Q: The target is a thioesterase from Bacillota, or possibly one domain of it.

Target sequence: MDFTIKPNSQGEISEVVVLDNTAIKMGSGKSPVYATPALVALMENAAILACESQLPEGYNTVGIAINVKHLAATPIGLTVTAKATLVEQDRKKLSFKIEAFDDAGKVGEATHDRFIIESAPFLAKAEAKKDLKK

Starting minibinder sequence: DDDDDDASDAEIRRAQLAFVRALERYVRELRRRNPGNQLVYELKIMLNRMERRLVSSDPEAFTPDDFVAEMRAFVRVLRKFLQ

This is the structural model for those sequences.
Amino acid sequence: MDFTIKPNSQGEISEVVVLDNTAIKMGSGKSPVYATPALVALMENAAILACESQLPEGYNTVGIAINVKHLAATPIGLTVTAKATLVEQDRKKLSFKIEAFDDAGKVGEATHDRFIIESAPFLAKAEAKKDLKK
Amino acid sequence: DDDDDDASDAEIRRAQLAFVRALERYVRELRRRNPGNQLVYELKIMLNRMERRLVSSDPEAFTPDDFVAEMRAFVRVLRKFLQ
Repeated sequence: MDFTIKPNSQGEISEVVVLDNTAIKMGSGKSPVYATPALVALMENAAILACESQLPEGYNTVGIAINVKHLAATPIGLTVTAKATLVEQDRKKLSFKIEAFDDAGKVGEATHDRFIIESAPFLAKAEAKKDLKK
Repeated sequence: DDDDDDASDAEIRRAQLAFVRALERYVRELRRRNPGNQLVYELKIMLNRMERRLVSSDPEAFTPDDFVAEMRAFVRVLRKFLQ
């Protein structure tokens, strides 16, 4: 089943920096600042918001590539916002440009690719790898 | 004694989790009535994130004040949807 996502679709999502999403707590560093893995997850969620609301039930997307630059630190108490724009679609492959900001300005940017999948068959294929334990 | 604080943290966490799960049921109904609505999808993501933190983060890593801040963000998005 082929789906066309509206060209230049956009998604935006924010989160507050708390100890739980800092580098020291997530194990990606020693600093109590917003973790790069947390930024990556927020950026993926912005891309998800740009496209998945246009998919029928039973379909979602999976990330297949992300190239992120985390350009500035954000301390606990501030808010980080990711903004994603769909810049290209090649059949089931969706390509995004993503920027991120905190209260003081730009803190990151990324390119990101996602693939449209049918949720149940996709999970079943991954689960089939458990048969290798036998 | 600090032991009472630990029990109180667990009770607060249970109440917060119950509240988030009730909101998840409400948002599930909003999604059914508003298929394809981007704001309603955002509400779902925010609740899933709050639930994950309430289930797996230590109370000092996701405090009651942090929960309130996340809930204020949720309400802002909900207000946009309701306008």

A: Every structure and binding effect here comes from a model's predictions, with nothing measured in the laboratory.

Q: The first candidate carries p.Arg53Glu and p.Glu60Asp. Binder Arg53, in helix 2, forms salt bridges with target Glu15 and Asp20, while Glu60 grazes target Leu19. What happens?

A: It is predicted to bind far worse, and the model cannot place it reliably. Putting a negative charge beside two target carboxylates probably turns attraction into repulsion, though neither mutation is tested alone.

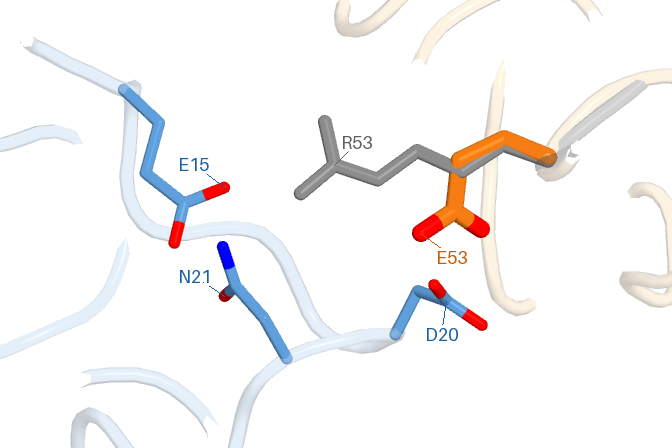
Overlaid on the earlier pose, p.Arg53Glu sits near target Glu15 and Asp20, with the old side chain gray, the new one orange and target residues blue. Throughout, dashed lines are the polar contacts of just the one model drawn; the text follows the consensus of the predictions, so the two can differ.

Q: What about p.Ile45Met, p.Arg53Leu, p.Ser57Thr and p.Phe62His? Binder Ile45 rests against target Ile13, Asn45 and Leu49. Arg53 has its salt bridges, Ser57 hydrogen-bonds to target Asp20, and Phe62 skims target Val18.

A: This is a much poorer predicted binder, with no dependable pose. Leucine cannot pair with the acids, and flexible methionine may fit the hydrophobic patch less snugly, but the causes cannot be separated.

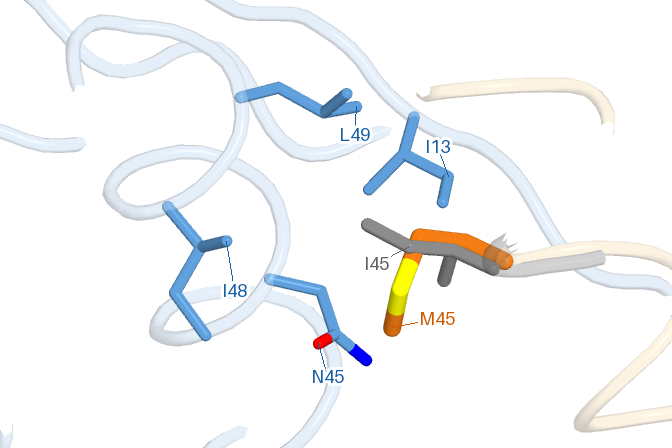
The p.Ile45Met mutation is overlaid on the earlier pose beside target Ile13, Asn45 and Leu49.

Q: Binder Ala73, in helix 3, has no lasting contact with the target. How does p.Ala73Leu fare?

A: It ranks far higher and becomes the running best. Leu73 reaches target Ser14, Glu15, Val16 and Thr79, apparently filling space on these strands that alanine leaves empty. Binder Glu42, Phe62 and Ala69 also settle against target Ile13, Val18 and Val16, respectively.

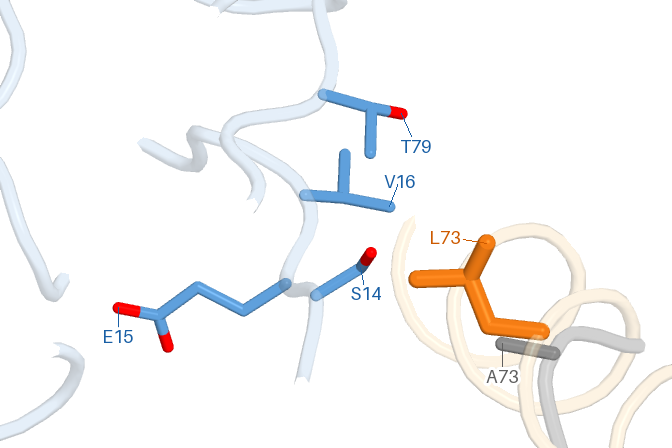
The p.Ala73Leu mutation appears with target Ser14, Glu15, Val16 and Thr79.

Q: Next come p.Gln38Arg and p.Arg49Asn. Binder Gln38 hydrogen-bonds to the backbone of target Gln10 and touches target Leu49. Binder Arg49 lies along target Glu15, forms a salt bridge with it and hydrogen-bonds to the target's Ser14 backbone.

A: Together they are predicted to be very harmful. Arg38 keeps the hydrogen bond but leaves target Leu49, and Asn49 only brushes target Asn45. Asparagine presumably lacks the reach and charge to hold the strand.

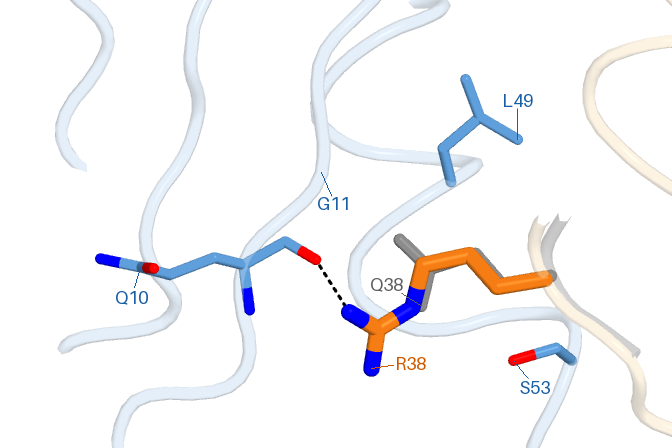
Target Gln10, Gly11, Leu49 and Ser53 surround p.Gln38Arg.

Q: Consider p.Tyr41Leu, p.Asp58Ser, p.Glu70Asn and p.Val75Leu. Binder Tyr41 contacts target Ile48, Leu49 and Glu52, hydrogen-bonding to the last. Asp58 pairs with target Lys25. Glu70 touches target Val16 and bonds to its backbone, but sits near the like-charged target Glu15. Val75 makes no steady contact.

A: The set is predicted to be harmless but no gain, so it is not kept. Leu41 lies against target Leu49, Glu52 and Ser53. The Lys25 salt bridge and Val16 hydrogen bond go, but so does the repulsion from Glu15, so the effects may cancel.

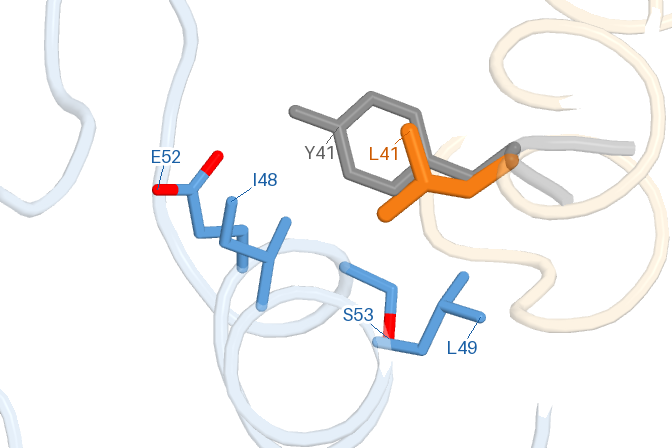
The p.Tyr41Leu mutation faces target Ile48, Leu49, Glu52 and Ser53.

Q: What does p.Arg49Asn do alone, replacing the arginine that holds target Ser14 and Glu15?

A: It is predicted to impair binding. Asn49 loses both partners and hardly reaches target Asn45. The drop is smaller than with p.Gln38Arg included, suggesting that Arg38 has its own cost.

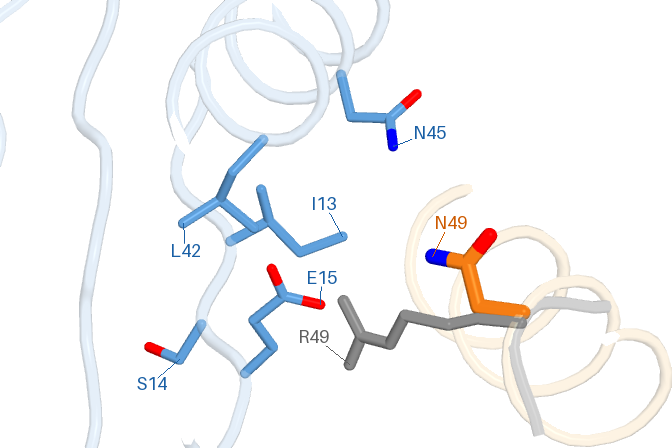
The p.Arg49Asn mutation is shown near target Ser14, Glu15 and Asn45.

Q: Another candidate combines p.Gly36Ser, p.Arg53Phe, p.Ser57Asn and p.Glu60Lys. Binder Gly36 and Glu60 graze target Ser53 and Leu19, respectively. Arg53 bridges target Glu15 and Asp20, and Ser57 touches and hydrogen-bonds to that aspartate.

A: It ranks far lower. Phe53 leans on target Val18 and Asp20, Asn57 loses contact, and Ser36 and Lys60 remain peripheral. Leaving the acidic patch without these polar partners is a plausible cause.

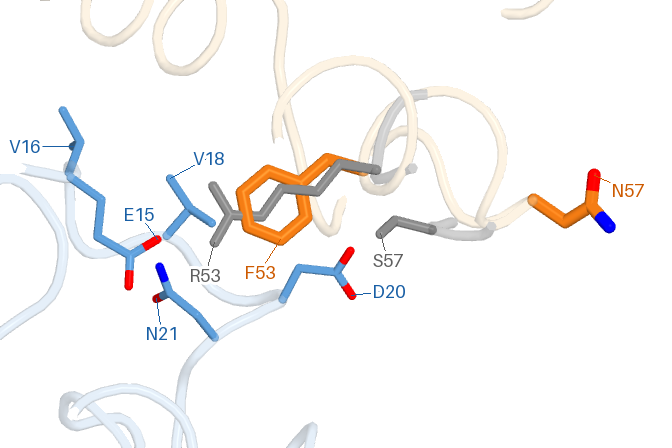
The p.Arg53Phe and p.Ser57Asn mutations appear with target Glu15, Val18 and Asp20.

Q: And p.Arg49Ala, at the binder position that grips target Ser14 and Glu15?

A: The result is a poorer predicted binder. Ala49 makes no lasting contact. Since alanine suits helices well, the loss probably reflects the missing arginine interactions, as with asparagine.

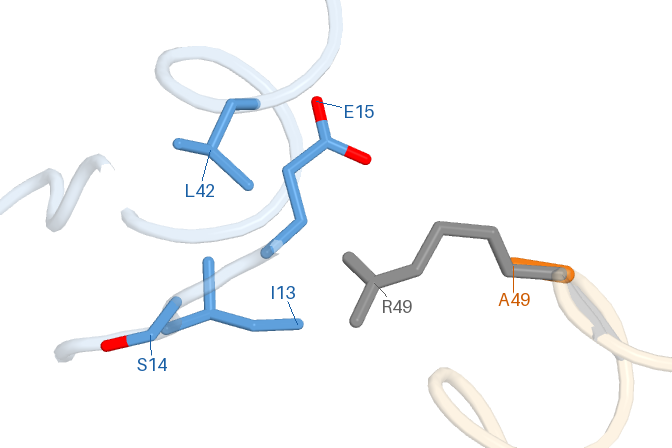
The p.Arg49Ala mutation is drawn beside target Ile13, Ser14 and Glu15.

Q: How about p.Arg33Glu, p.Gly36His, p.Leu43Met and p.Ser57Ala? Binder Arg33 and Leu43 have no steady target partners, Gly36 skims target Ser53, and Ser57 hydrogen-bonds to target Asp20.

A: This candidate is predicted to bind better, and all its mutations enter the running best. His36 reaches from its loop to hydrogen-bond with the backbone of target Ser53. Ala57 still touches target Asp20, while Glu33 and Met43 stay off the interface. Binder Tyr41 loses its Leu49 contact and Glu52 hydrogen bond. The histidine may explain the gain, but it is not isolated.

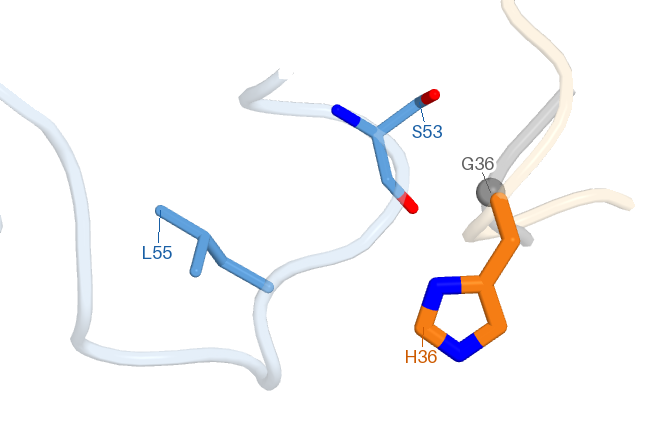
The p.Gly36His mutation lies beside target Ser53 and Leu55.

Q: Now take p.Glu42Ala, p.Glu60Lys, p.Ala61Gly and p.Leu73Phe. Binder Glu42 touches target Ile13 and Leu49, and Glu60 grazes target Leu19. Ala61 rests on target Leu19 and Asp20, sharing a backbone hydrogen bond with the latter. Leu73 covers target Ser14, Glu15, Val16 and Thr79.

A: These are predicted to impair binding severely, and no trustworthy pose emerges. Phenylalanine may be too bulky, glycine may loosen the loop, and alanine offers less surface to bury. Any could contribute.

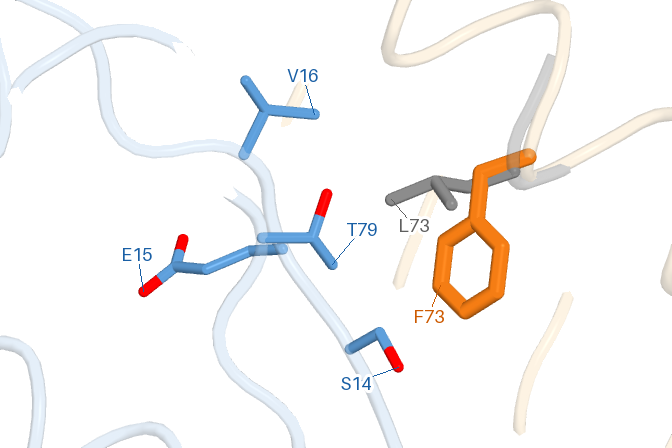
Overlaid on the earlier pose, p.Leu73Phe sits by target Ser14, Glu15, Val16 and Thr79.

Q: Binder Phe62, in the loop before helix 3, sits against target Val18. What follows from p.Phe62Met?

A: It ranks much lower. Met62 loses Val18, and binder Ala57 and Ala61 slip off target Asp20 and Leu19, respectively. The rigid ring seems to support the whole loop in a way that flexible methionine does not.

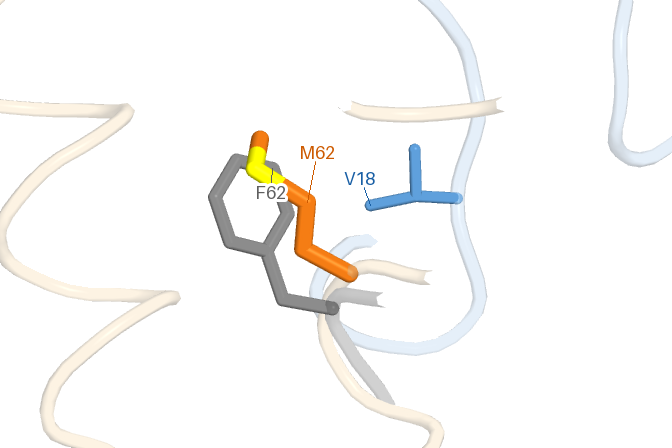
The p.Phe62Met mutation is shown with target Val18.

Q: Then there are p.Asp2Ser, p.Arg31Lys, p.Tyr41Leu and p.Arg49Asn. Binder Asp2 and Arg31 lack steady contacts, Tyr41 now lies against target Glu52 and Ser53, and Arg49 holds target Ser14 and Glu15.

A: This candidate ranks about level with the running best, which stays. Asn49 again lets go of the strand, but Lys31 forms a salt bridge with target Glu57, and Leu41 meets target Leu49 and Glu52. Either may offset the lost arginine.

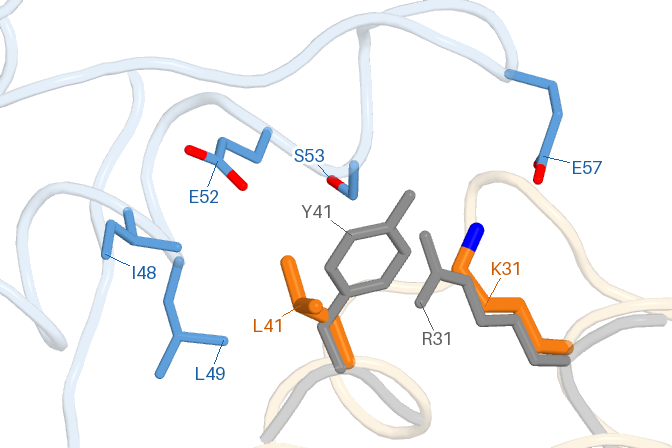
The p.Tyr41Leu and p.Arg31Lys mutations appear with target Leu49, Glu52 and Glu57.

Q: What of p.Tyr41Phe, p.Glu42Met, p.Ala61Asp and p.Glu70Met? On the target, binder Tyr41 contacts Glu52 and Ser53, Glu42 contacts Ile13 and Leu49, Ala61 contacts Leu19 and Asp20, and Glu70 contacts Val16.

A: The predicted binding is far worse, and the binder shifts position. Phe41 moves onto target Asn45 and Ile48, while the other new residues lose contact. Repulsion between Asp61 and target Asp20 is one possible trigger.

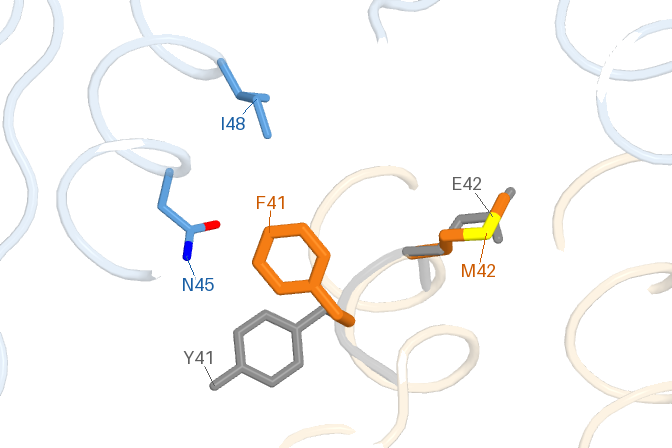
With the old binder overlaid on the new pose, p.Tyr41Phe and p.Glu42Met appear near target Asn45 and Ile48.

Q: Suppose the mutations are p.His36Leu, p.Arg53Lys, p.Asp58Arg and p.Glu70Tyr. Binder His36 bonds to the target's Ser53 backbone, Arg53 pairs with target Glu15 and Asp20, Asp58 pairs with target Lys25, and Glu70 holds target Val16.

A: They are predicted to be harmful. Tyr70 keeps Val16, touches target Glu15 and hydrogen-bonds to target Asn21. However, Leu36 loses its hydrogen bond, Lys53 pairs only with Asp20, and Arg58 abandons the like-charged Lys25. Those losses apparently outweigh the additions.

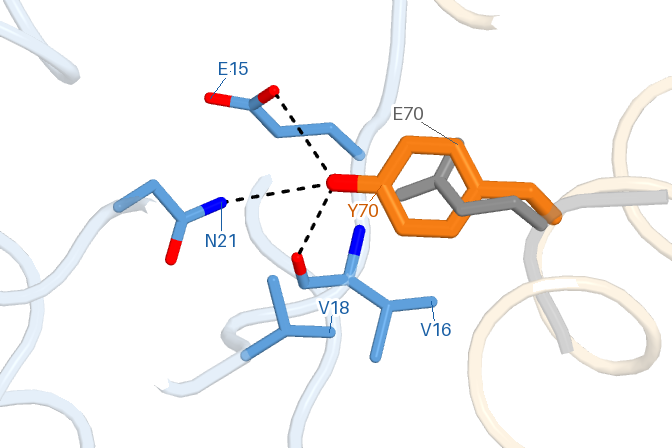
Target Glu15, Val16, Val18 and Asn21 surround p.Glu70Tyr.

Q: How do p.Leu39Asp, p.Arg49Asn, p.Arg53His and p.Arg76Pro fare? Binder Leu39 and Arg76 have no lasting target contacts, while Arg49 and Arg53 both pair with target Glu15, and Arg53 also with Asp20.

A: They give a far poorer predicted binder whose placement is uncertain. Both arginines facing Glu15 are gone. Proline in helix 3 and a charge replacing leucine in helix 2 could also disturb the fold.

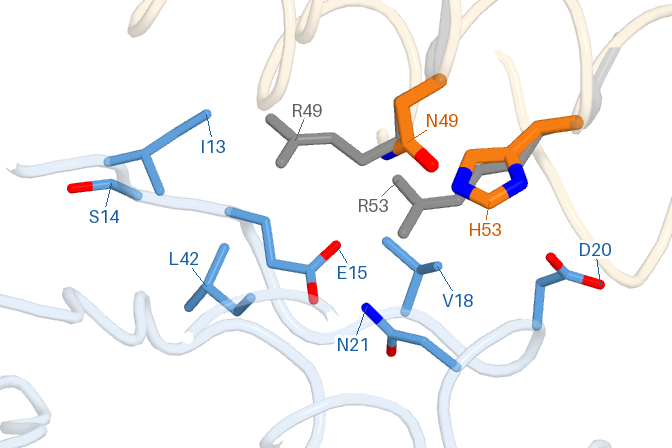
The p.Arg53His and p.Arg49Asn mutations are overlaid on the earlier pose near target Ser14, Glu15 and Asp20.

Q: What about p.Tyr41Leu with p.Arg53His? Binder Tyr41 touches target Glu52 and Ser53, and Arg53 bridges target Glu15 and Asp20.

A: The pair is predicted to improve binding and joins the running best. Leu41 meets target Leu49 and Glu52, restoring a hydrophobic contact. His53 rests against target Asp20 and hydrogen-bonds to it, while binder Arg49 still serves Glu15. Position 53 therefore seems able to manage without a salt bridge, though neither mutation can take sole credit.

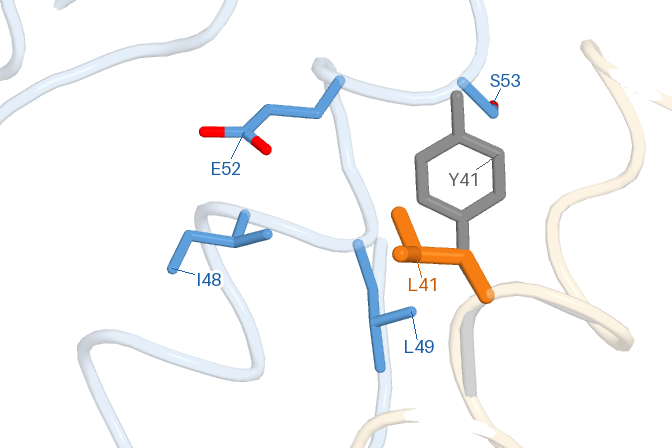
The p.Tyr41Leu mutation is drawn against target Ile48, Leu49, Glu52 and Ser53.

Q: Next are p.Ala61Val and p.Leu73Ala. Binder Ala61 sits on target Leu19 and Asp20, and Leu73 on target Ser14, Glu15, Val16 and Thr79.

A: The candidate ranks lower. Val61 keeps the old contacts and adds target Lys25, although binder Asp58 loses its salt bridge there. Ala73 no longer reaches the strands, the likelier cause given leucine's earlier effect on its own.

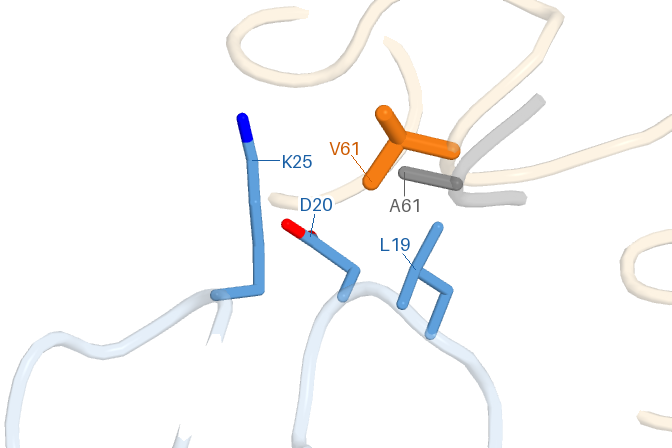
The p.Ala61Val mutation appears with target Leu19, Asp20 and Lys25.

Q: And p.Leu41Ala with p.Glu42Asp? Binder Leu41 contacts target Leu49 and Glu52, and Glu42 contacts target Ile13 and Leu49.

A: That pair is predicted to bind worse. Ala41 scarcely reaches target Leu49, and Asp42 keeps it but loses Ile13. The shorter side chains probably leave this hydrophobic patch less covered.

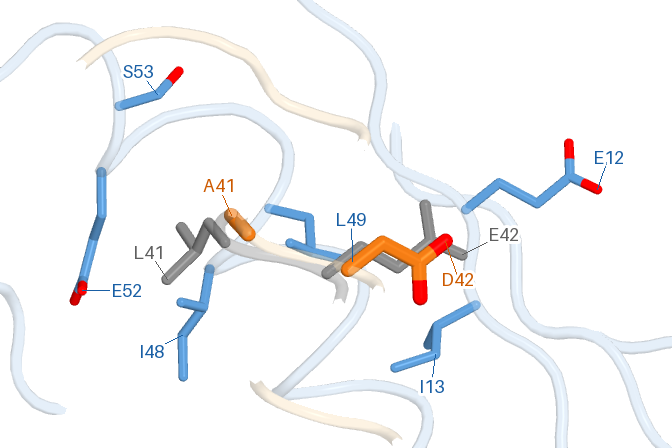
The p.Glu42Asp and p.Leu41Ala mutations face target Ile13, Leu49 and Glu52.

Q: Which design is best overall?

A: It carries p.Arg33Glu, p.Gly36His, p.Tyr41Leu, p.Leu43Met, p.Arg53His, p.Ser57Ala and p.Ala73Leu. It ranks far above the start, with a confidently predicted interface.

Its sequence is: DDDDDDASDAEIRRAQLAFVRALERYVRELRRENPHNQLVLEMKIMLNRMERHLVSADPEAFTPDDFVAEMRLFVRVLRKFLQ

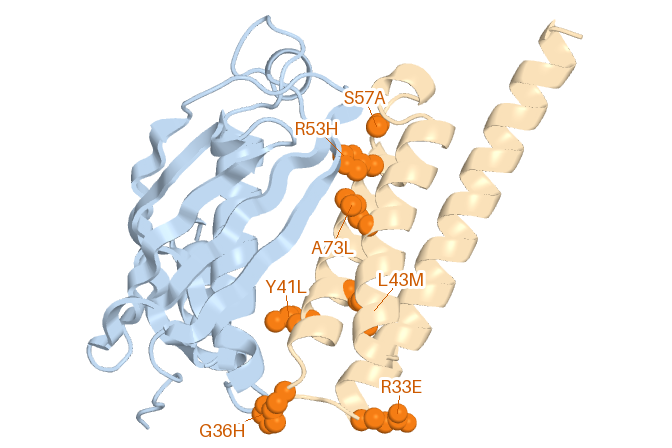
The final complex shows the target in pale blue and the binder in pale orange, with side chains that differ from the start as orange spheres.

Q: What does this target want from a binder?

A: Single mutations give the clearest lessons. The predictions favor leucine at binder position 73 to cover the target's strands, phenylalanine at 62 against target Val18, and long, positive arginine at 49 for target Ser14 and Glu15.

With less direct support, they favor binder Leu41, Glu42 and Ile45 over the patch around target Ile13 and Leu49, with Gln38 and His36 bonding to the target backbone nearby. Target Asp20 appears to suit a hydrogen-bond donor such as histidine or arginine at 53, with small residues at 57 and 61.

The predictions weigh against shortening the side chains at 41, 42, 49 or 73 and replacing the ring at 62 with methionine. Combined mutations also caution against acidic or purely hydrophobic residues at 53, aspartate at 61 and proline within a helix.